The target is a redoxin domain-containing protein from Myxococcota, or possibly one domain of it. The binding site is a largely nonpolar helical surface and the loops beside it, and the binder is a 69-residue miniprotein that lays two helices against this site.

Target sequence: MSPDVQLDSTAGRRIRLSDHRGQVLVLFYEAKGHNQTNEGLKSECAKLVEQGALGGRFDVLGVADLKGLGFGPVKAVVKRAVTAVAKGYGVSIAMDFTGALQDRLGLEGGTSTVAVLDPSGELVFQRSGALDAHDIERFYTIVGGCLGRPDFALPTAA

Starting binder: DSKKTIEAYLSILEFMIYNFVGFKERARRNPDDKKIQKRARKFLEYFDKEFVEALYKLFKELKKELKDQ

Predicted structure:
């Protein structure tokens, strides 16, 4: 069993990957200049969490890919900048300065990566770049399967 | 490493300009959303009053180090 991943967040709270066991977890792992690539999907997932219909079985985690930026005075400036962006979206963002989450899950860095972990913490979906309609359909199919909801719907107006 | 440091500073600037543009577009598309409008204004204020100064100080210190070599 690999060590747990812990990341500081923009809200000052540490985020542990193991705290999400028992949930379907959607990760938005995003490098600089890529945090708007999948904005539509992020917004839809955030609505599902906010509605609460899934009883905490479904959650979303935004993670900033900051690999290589955790040194000297650079780190503090980056943390404040990412915090300002998080506040601009009204969210909390976990910050990965070392690539620990990338390495643990085998995620593509330097881009926008959408990933899904099942309740056991296993990676069951990964796509990088802007997801097309087929990617989004497959995303919802996999999430629905993990939730035992095979009719887990795409938003009708999507 | 001076090159690595310069690249990091430019990367941070690019990131913030990218998000500045993104927040302007988000505000334009959501003119009646008070939360979006307020948050966009707060981001612009941070960018103008804090971020630029922090970055300028870092570049100023780096320029001194390069001259001393």
């Amino acid at each position: 069993m690999s060590p747990d991943v812990q990341l500081d967040s923009t809200a000052g709270r540490r985020i542990r990957l193991s705290d999400h066991r028992g949930q379907v977890l959607v990760l938005f792992y995003e490098a600089k200049g890529h945090n708007q690539t999948n904005e539509g999907l992020k917004s839809e997932c955030a609505k599902l969490v906010e509605q609460g219909a899934l009883g905490g079985r479904f959650d979303v985690l935004g993670v900033a890919d900051l690999k290589g930026l955790g040194f000297g005075p650079v780190k503090a400036v980056v943390k404040r900048a990412v915090t300002a962006v998080a506040k601009g979206y009204g969210v909390s963002i976990a910050m990965d300065f070392t690539g620990a989450l990338q390495d643990r899950l085998g995620l593509e860095g330097g881009t926008s990566t959408v990933a899904v972990l099942d309740p056991s913490g296993e990676l069951v979906f990964q796509r990088s770049g802007a997801l097309d309609a087929h990617d989004i359909e497959r995303f919802y199919t996999i999430v629905g399967g993990c939730l035992g909801r095979p009719d887990f719907a795409l938003p009708t107006a999507a | 490493d001076s090159k690595k440091t310069i690249e990091a500073y430019l990367s941070i600037l690019e990131f913030m300009i990218y998000n500045f543009v993104g927040f302007k577009e988000r505000a334009r598309r959501n003119p009646d959303d008070k939360k979006i409008q307020k948050r966009a204004r707060k981001f612009l204020e941070y960018f103008d009053k804090e971020f630029v100064e922090a970055l300028y100080k870092l570049f100023k210190e780096l320029k001194k180090e390069l001259k001393d070599q």

All structures and binding changes here come from computational prediction, and none is measured in the lab. Each variant is built on the running best, initially the starting binder, and compared with it.

## Position 26

The substitution is R to I at position 26, in the binder's first helix, where R26 forms a salt bridge with target E39 and rests on target Y89. The predicted effect on binding is neutral, and the running best stays. I26 only grazes Y89, so the salt bridge appears dispensable, perhaps because water competes well for such charges.

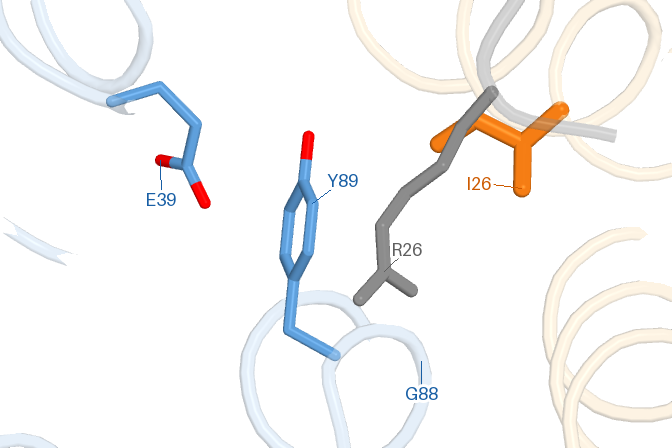
R to I at position 26 near target E39, G88 and Y89, with the old side chain gray, the new one orange and target residues blue. Dashes in these pictures mark polar contacts in a single prediction; the description keeps to bonds found in a majority of the models.

## Positions 8 and 11

This variant combines A to L at position 8 with S to N at position 11. In the first helix, A8 sits against target F71 and V74, and S11 against target K32. With both included, the binder is predicted to fall far short of the running best. No reliable bound arrangement emerges. Larger side chains may crowd this end of the helix, though either could be responsible.

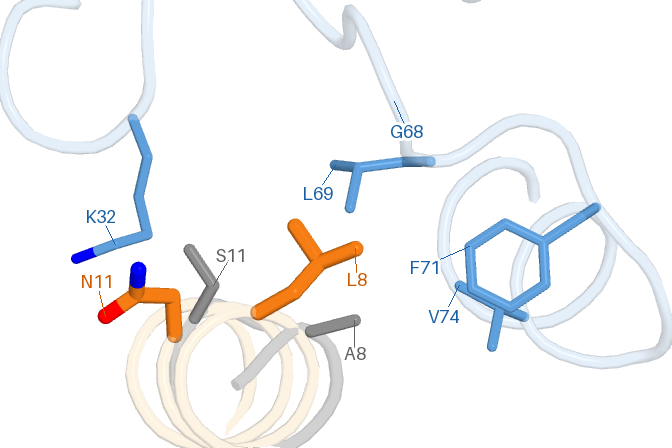
A to L at position 8 and S to N at position 11, near target K32, L69, F71 and V74.

## Positions 9 and 22

The first helix takes Y to L at position 9 and G to I at position 22. Y9 lies against target V74, while G22 just brushes target Q36. Our calculations indicate that the pair favors complex formation, and this variant becomes the running best.

L9 makes no consistent target contact, and I22 only skims target Y89. Elsewhere, binder Y46 gains target T83 and K87, binder R39 gains Y89, and binder Y18 lets go of Q36. Replacing flexible glycine may steady the helix and adjust its seating, but neither substitution can be credited alone.

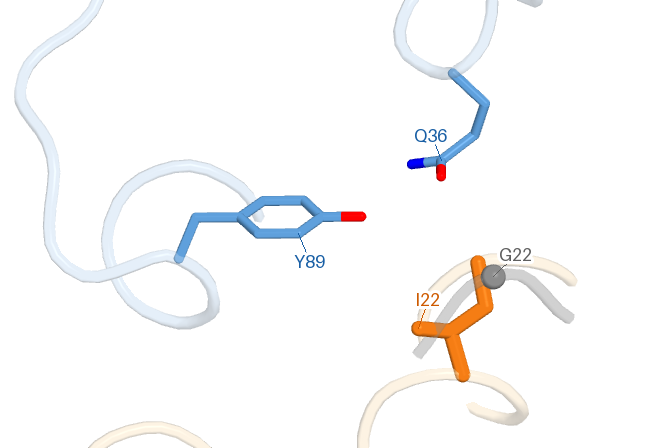
G to I at position 22, near target Q36 and Y89.

## Position 51

In the second helix, F51 lies against target V77, R80 and A81, and the substitution is F to W at position 51. This is predicted to leave the binder much less able to bind, and it is dropped. W51 keeps those neighbors and adds a hydrogen bond to the V77 backbone, but binder F23 loses target V85 and binder R39 loses target G90. The larger ring may shift the binder at a cost the new bond cannot repay.

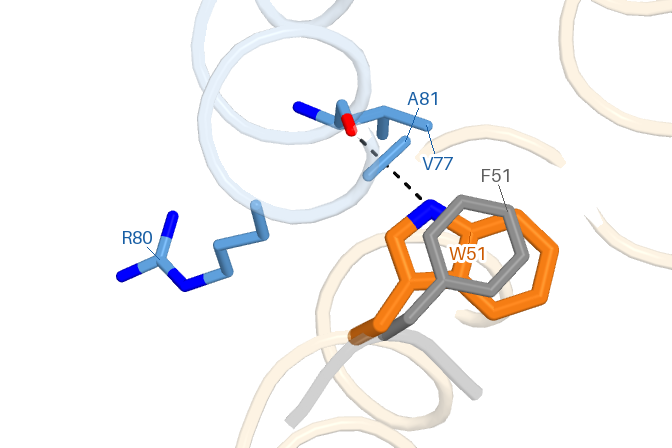
F to W at position 51, near target V77, R80 and A81.

## Position 19

Next comes N to L at position 19, in the first helix, where N19 touches target V85 in the running best. The computed verdict on binding is strongly unfavorable, so N19 stays. The model cannot place the variant with confidence. Leucine might seem a natural partner for valine, but polar target N35 is also nearby, and the spot may need an amide or tolerate leucine's shape poorly.

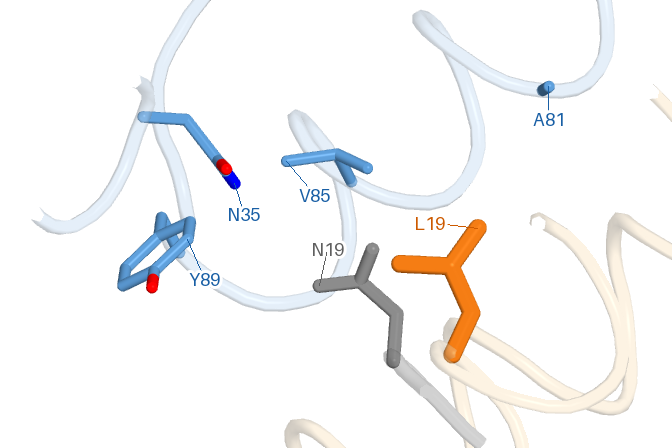
N to L at position 19, near target N35, A81, V85 and Y89.

## Positions 16 and 39

Here M to R at position 16 accompanies R to K at position 39. M16 covers target A81, and R39, in the second helix, lies along target G88, Y89 and G90. Carrying both, the binder is expected to underperform the running best by a wide margin. Its placement becomes uncertain. Burying a charge against A81 is a plausible cause, although lysine's shorter reach at 39 could also matter.

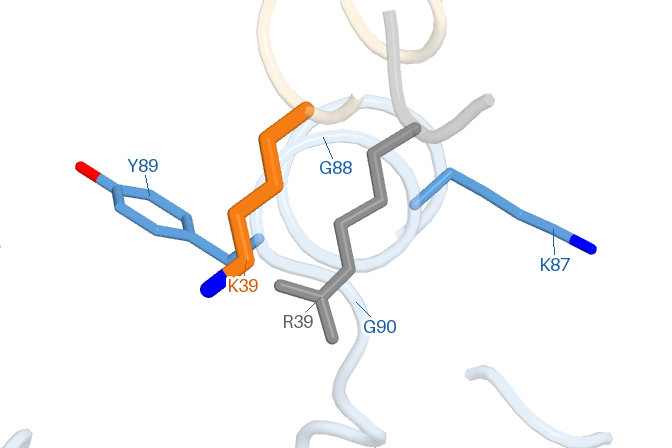
R to K at position 39, near target K87, G88, Y89 and G90.

## Position 23

The substitution F to Y at position 23 alters a first-helix ring that touches target V85, G88 and Y89. Calculations indicate that it disfavors complex formation, and F23 is retained. Y23 hydrogen bonds to the V85 backbone and still meets G88, but no longer packs against V85 or Y89. Accommodating the hydroxyl seems to cost more nonpolar contact than the bond is worth.

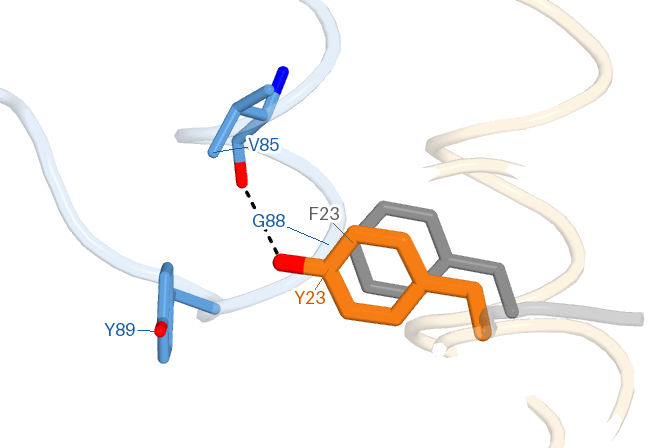
F to Y at position 23, near target V85, G88 and Y89.

## Positions 39 and 43

The second helix takes R to Q at position 39 and F to W at position 43. R39 spans target G88 to G90, and F43 rests on target A84 and V85. The variant is predicted to be far less able to bind and is set aside. Q39 keeps G88 and Y89 but misses G90, while W43 keeps the old ring's partners and binder F23 loses V85. Reduced reach at 39, added bulk at 43, or both could explain the drop.

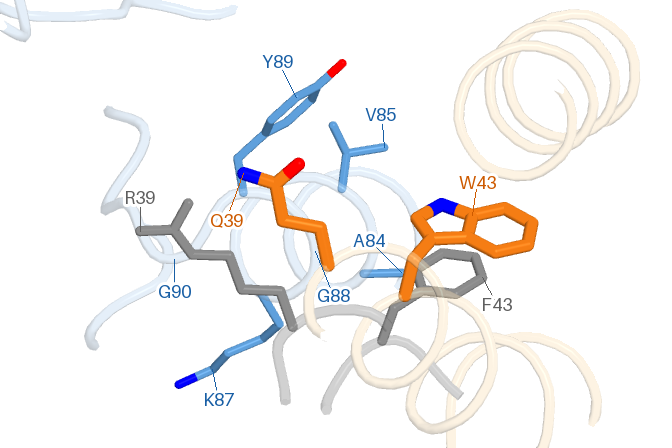
R to Q at position 39 and F to W at position 43, near target A84, V85 and K87 through G90.

## Positions 12 and 42

This variant pairs I to R at position 12 with K to E at position 42. I12 nestles against target V77 and V78, whereas K42 hardly reaches target K87. The prediction for binding is strongly unfavorable, and neither is kept. No dependable complex is modelled. A charge forced against valines is the likelier culprit, though the pair does not isolate it.

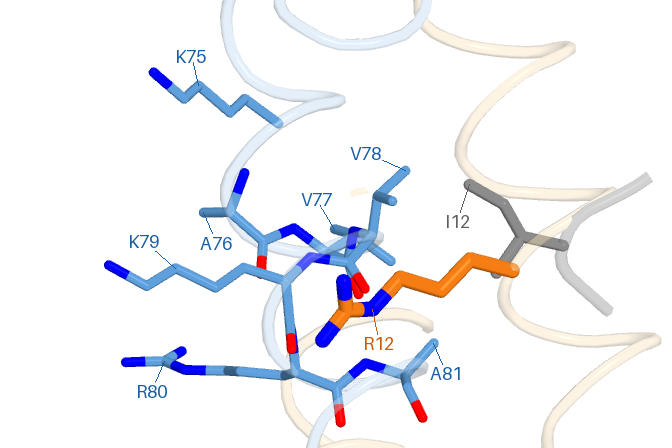
I to R at position 12, with the variant overlaid on the earlier design's pose, near target K75 through A81.

## Positions 43 and 55

The substitutions are F to K at position 43 and L to Y at position 55, both in the second helix. F43 covers target A84 and V85, and L55 grazes target V77. With these in place, the binder is expected to trail the running best badly. The model finds no convincing way to dock it. Lysine may suit that nonpolar patch poorly, or tyrosine may disturb packing between the binder's helices.

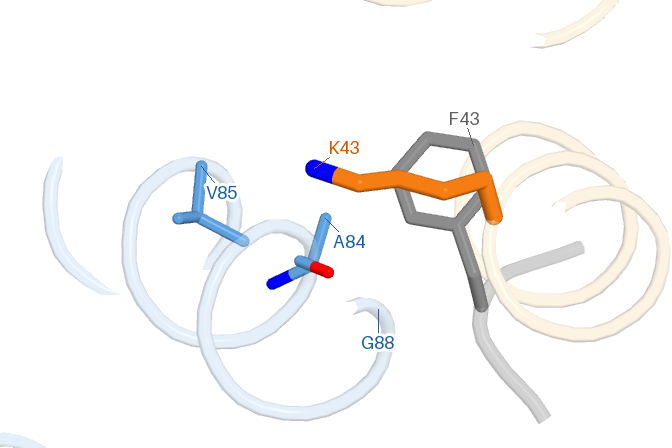
F to K at position 43, near target A84, V85 and G88.

## Positions 42 and 43

Now K to R at position 42 joins F to S at position 43. K42 is in marginal contact with target K87, and F43 lies on target A84 and V85. Our calculations find the pair neutral toward complex formation, leaving the running best unchanged.

R42 remains marginal, while S43 hydrogen bonds to the A84 backbone and touches K87. Binder N19 gains a hydrogen bond to target Y89, and binder I12 trades target V77 for A81. These adjustments may compensate for the missing ring, so position 43 need not always be aromatic.

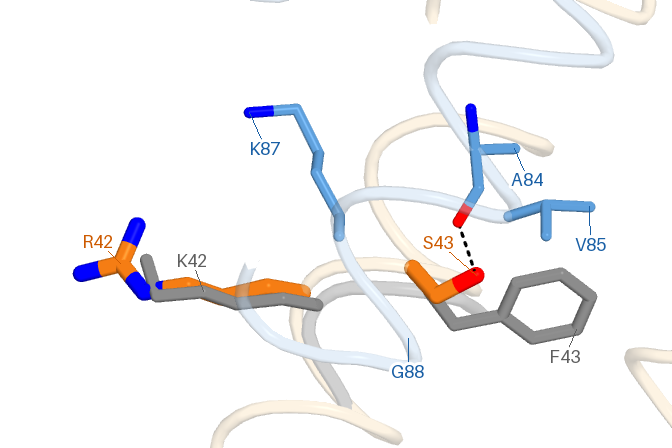
K to R at position 42 and F to S at position 43, near target A84, V85, K87 and G88.

## Position 15

F15, in the first helix, bridges target K32 in a loop and V85 in a helix, and the substitution is F to M at position 15. The binder is predicted to be much less able to bind, so F15 stays. M15 contacts target A81 and V82 instead, and a new salt bridge between binder D48 and target R80 does not rescue it. A broad, rigid ring probably spans loop and helix better than a flexible chain.

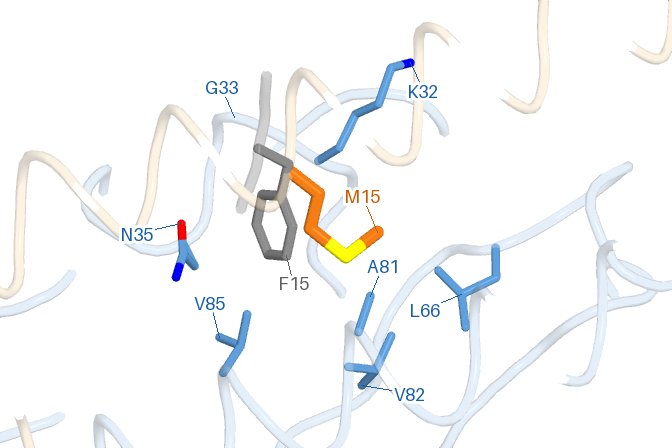
F to M at position 15, near target K32, G33, N35, A81, V82 and V85.

## Position 19 again

This time the substitution is N to Q at position 19, where N19 contacts target V85. The predicted effect on binding is favorable, and the variant becomes the running best, retaining L9 and I22.

Q19 still touches V85. Binder F15 gains target G33, while binder F23 loses V85 and binder S11 no longer packs against target K32. These contacts do not clearly explain the gain. Given the leucine result, a longer side chain that keeps its amide may best suit this border between polar and nonpolar surface.

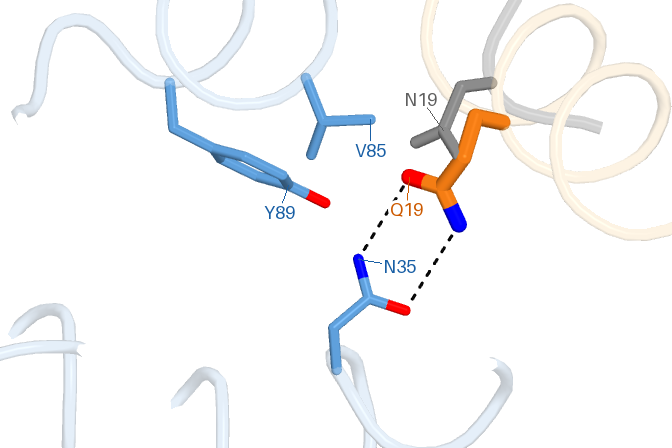
N to Q at position 19, near target N35, V85 and Y89.

## Positions 5 and 11

The first helix takes T to F at position 5 and S to Y at position 11. T5 touches target V74, and S11 hydrogen bonds to target K32. With both, the binder is predicted to lag far behind the running best. F5 spreads over target F71, P73 and V74, and Y11 meets K32 and L69 without the hydrogen bond. Binder F15 loses target G33 and binder R39 loses G90, suggesting that bulk at this end unseats more distant contacts.

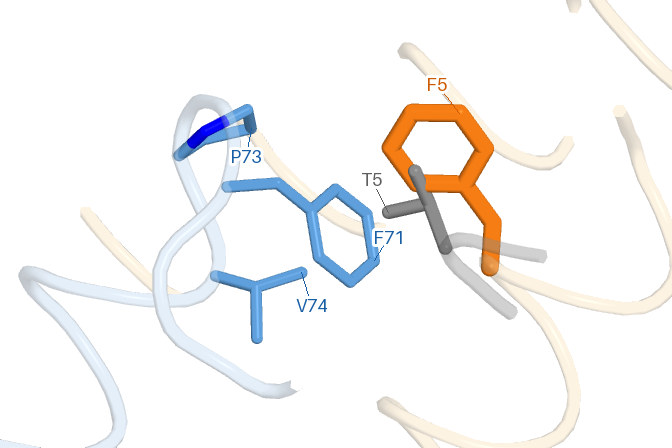
T to F at position 5, near target F71, P73 and V74.

## Position 47

The substitution F to M at position 47 replaces a second-helix ring that only brushes target A84. It is computed to be neutral toward complex formation and is not carried forward. M47 settles against A84, and binder M16 and F23 gain target V85. The position appears to accept either nonpolar side chain, and additional contacts alone need not improve the prediction.

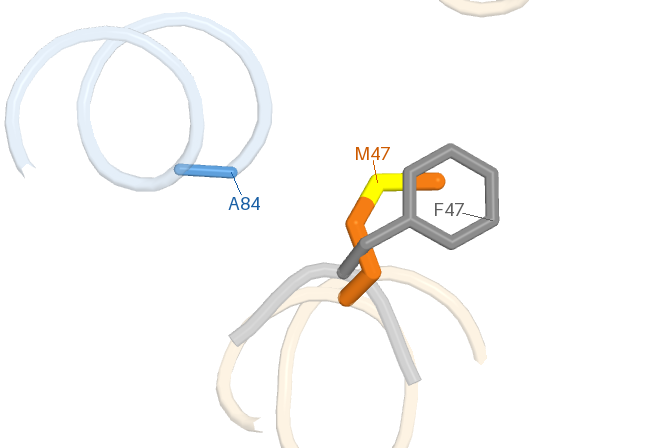
F to M at position 47, near target A84.

## Positions 8 and 42

This variant combines A to G at position 8 with K to I at position 42. A8 fits against target F71 and V74, while K42 skims target K87. The pair is predicted to leave the binder less able to bind and is discarded. G8 loses both partners and only grazes target L69. I42 packs against K87, but binder Y46 and F51 lose target R80. Glycine may leave a gap and loosen the helix, although I42 could share the blame.

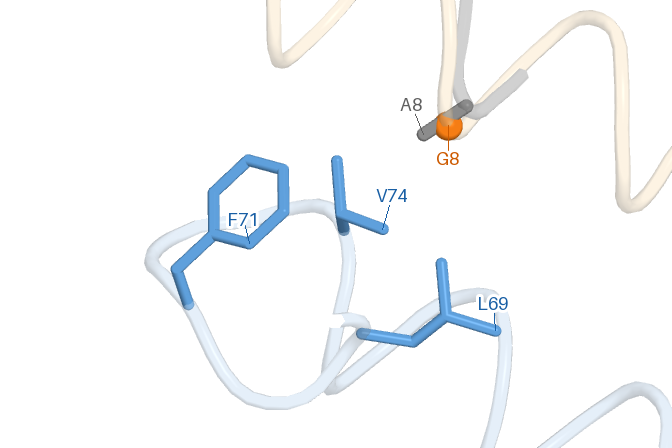
A to G at position 8, near target L69, F71 and V74.

## Positions 22 and 55

Here I to P at position 22 comes with L to R at position 55. In the running best, I22 rests on target Q36 and L55 lightly touches target V77. The computed effect on binding is strongly unfavorable, and neither is adopted. No trustworthy bound structure results. Proline lacks the backbone hydrogen a helix needs, and arginine puts charge where a nonpolar residue sat, so either could disrupt the binder.

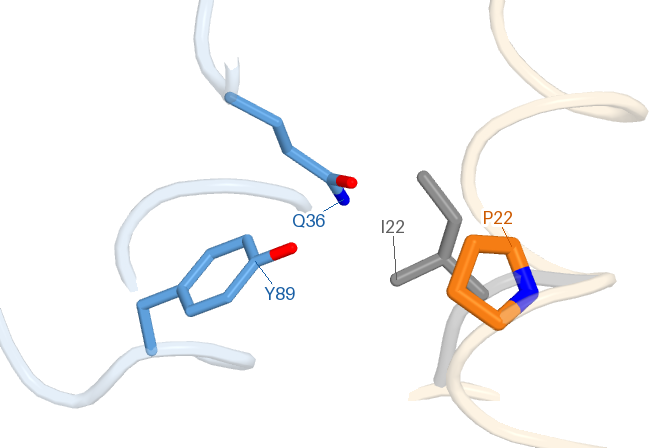
I to P at position 22, near target Q36 and Y89.

## The resulting design

The overall best carries Y to L at position 9, N to Q at position 19 and G to I at position 22. It is predicted to bind far better than the starting binder, with a confidently modelled interface.

Final binder: DSKKTIEALLSILEFMIYQFVIFKERARRNPDDKKIQKRARKFLEYFDKEFVEALYKLFKELKKELKDQ

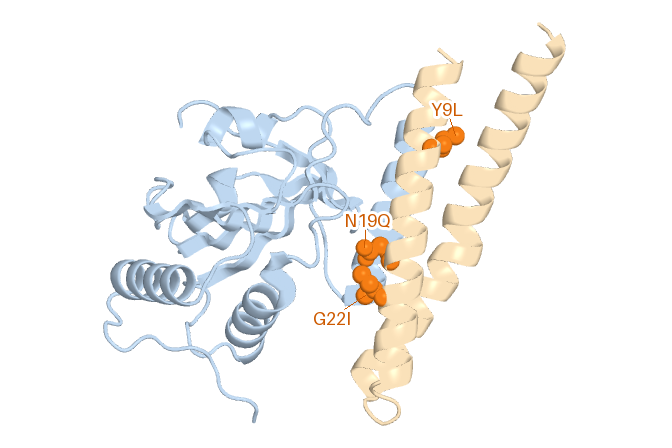
The whole final complex, with the target pale blue, the binder pale orange and side chains that differ from the start shown as orange spheres.

The predictions favor a closely fitted nonpolar face along the target helix from V74 to Y89. Single substitutions give the clearest guidance: phenylalanine at binder positions 15, 23 and 51, and an amide at 19, preferably glutamine. Paired substitutions suggest, less firmly, keeping small residues at 5, 8 and 11, nonpolar ones at 12 and 16, and a long arginine at 39. L9 and I22 are favored together. Binder Y46 and the salt bridge from binder E50 to target R80 also support the modelled interface, but neither is varied.

Binder positions 26 and 47 allow some freedom, and 43 accepts serine alongside R42. The predictions argue against enlarging fitted rings, placing charges against the target's valines and alanines, crowding the F71 end of the site, or putting proline within a helix. Against this target, they favor preserving the overall fit over adding an isolated hydrogen bond.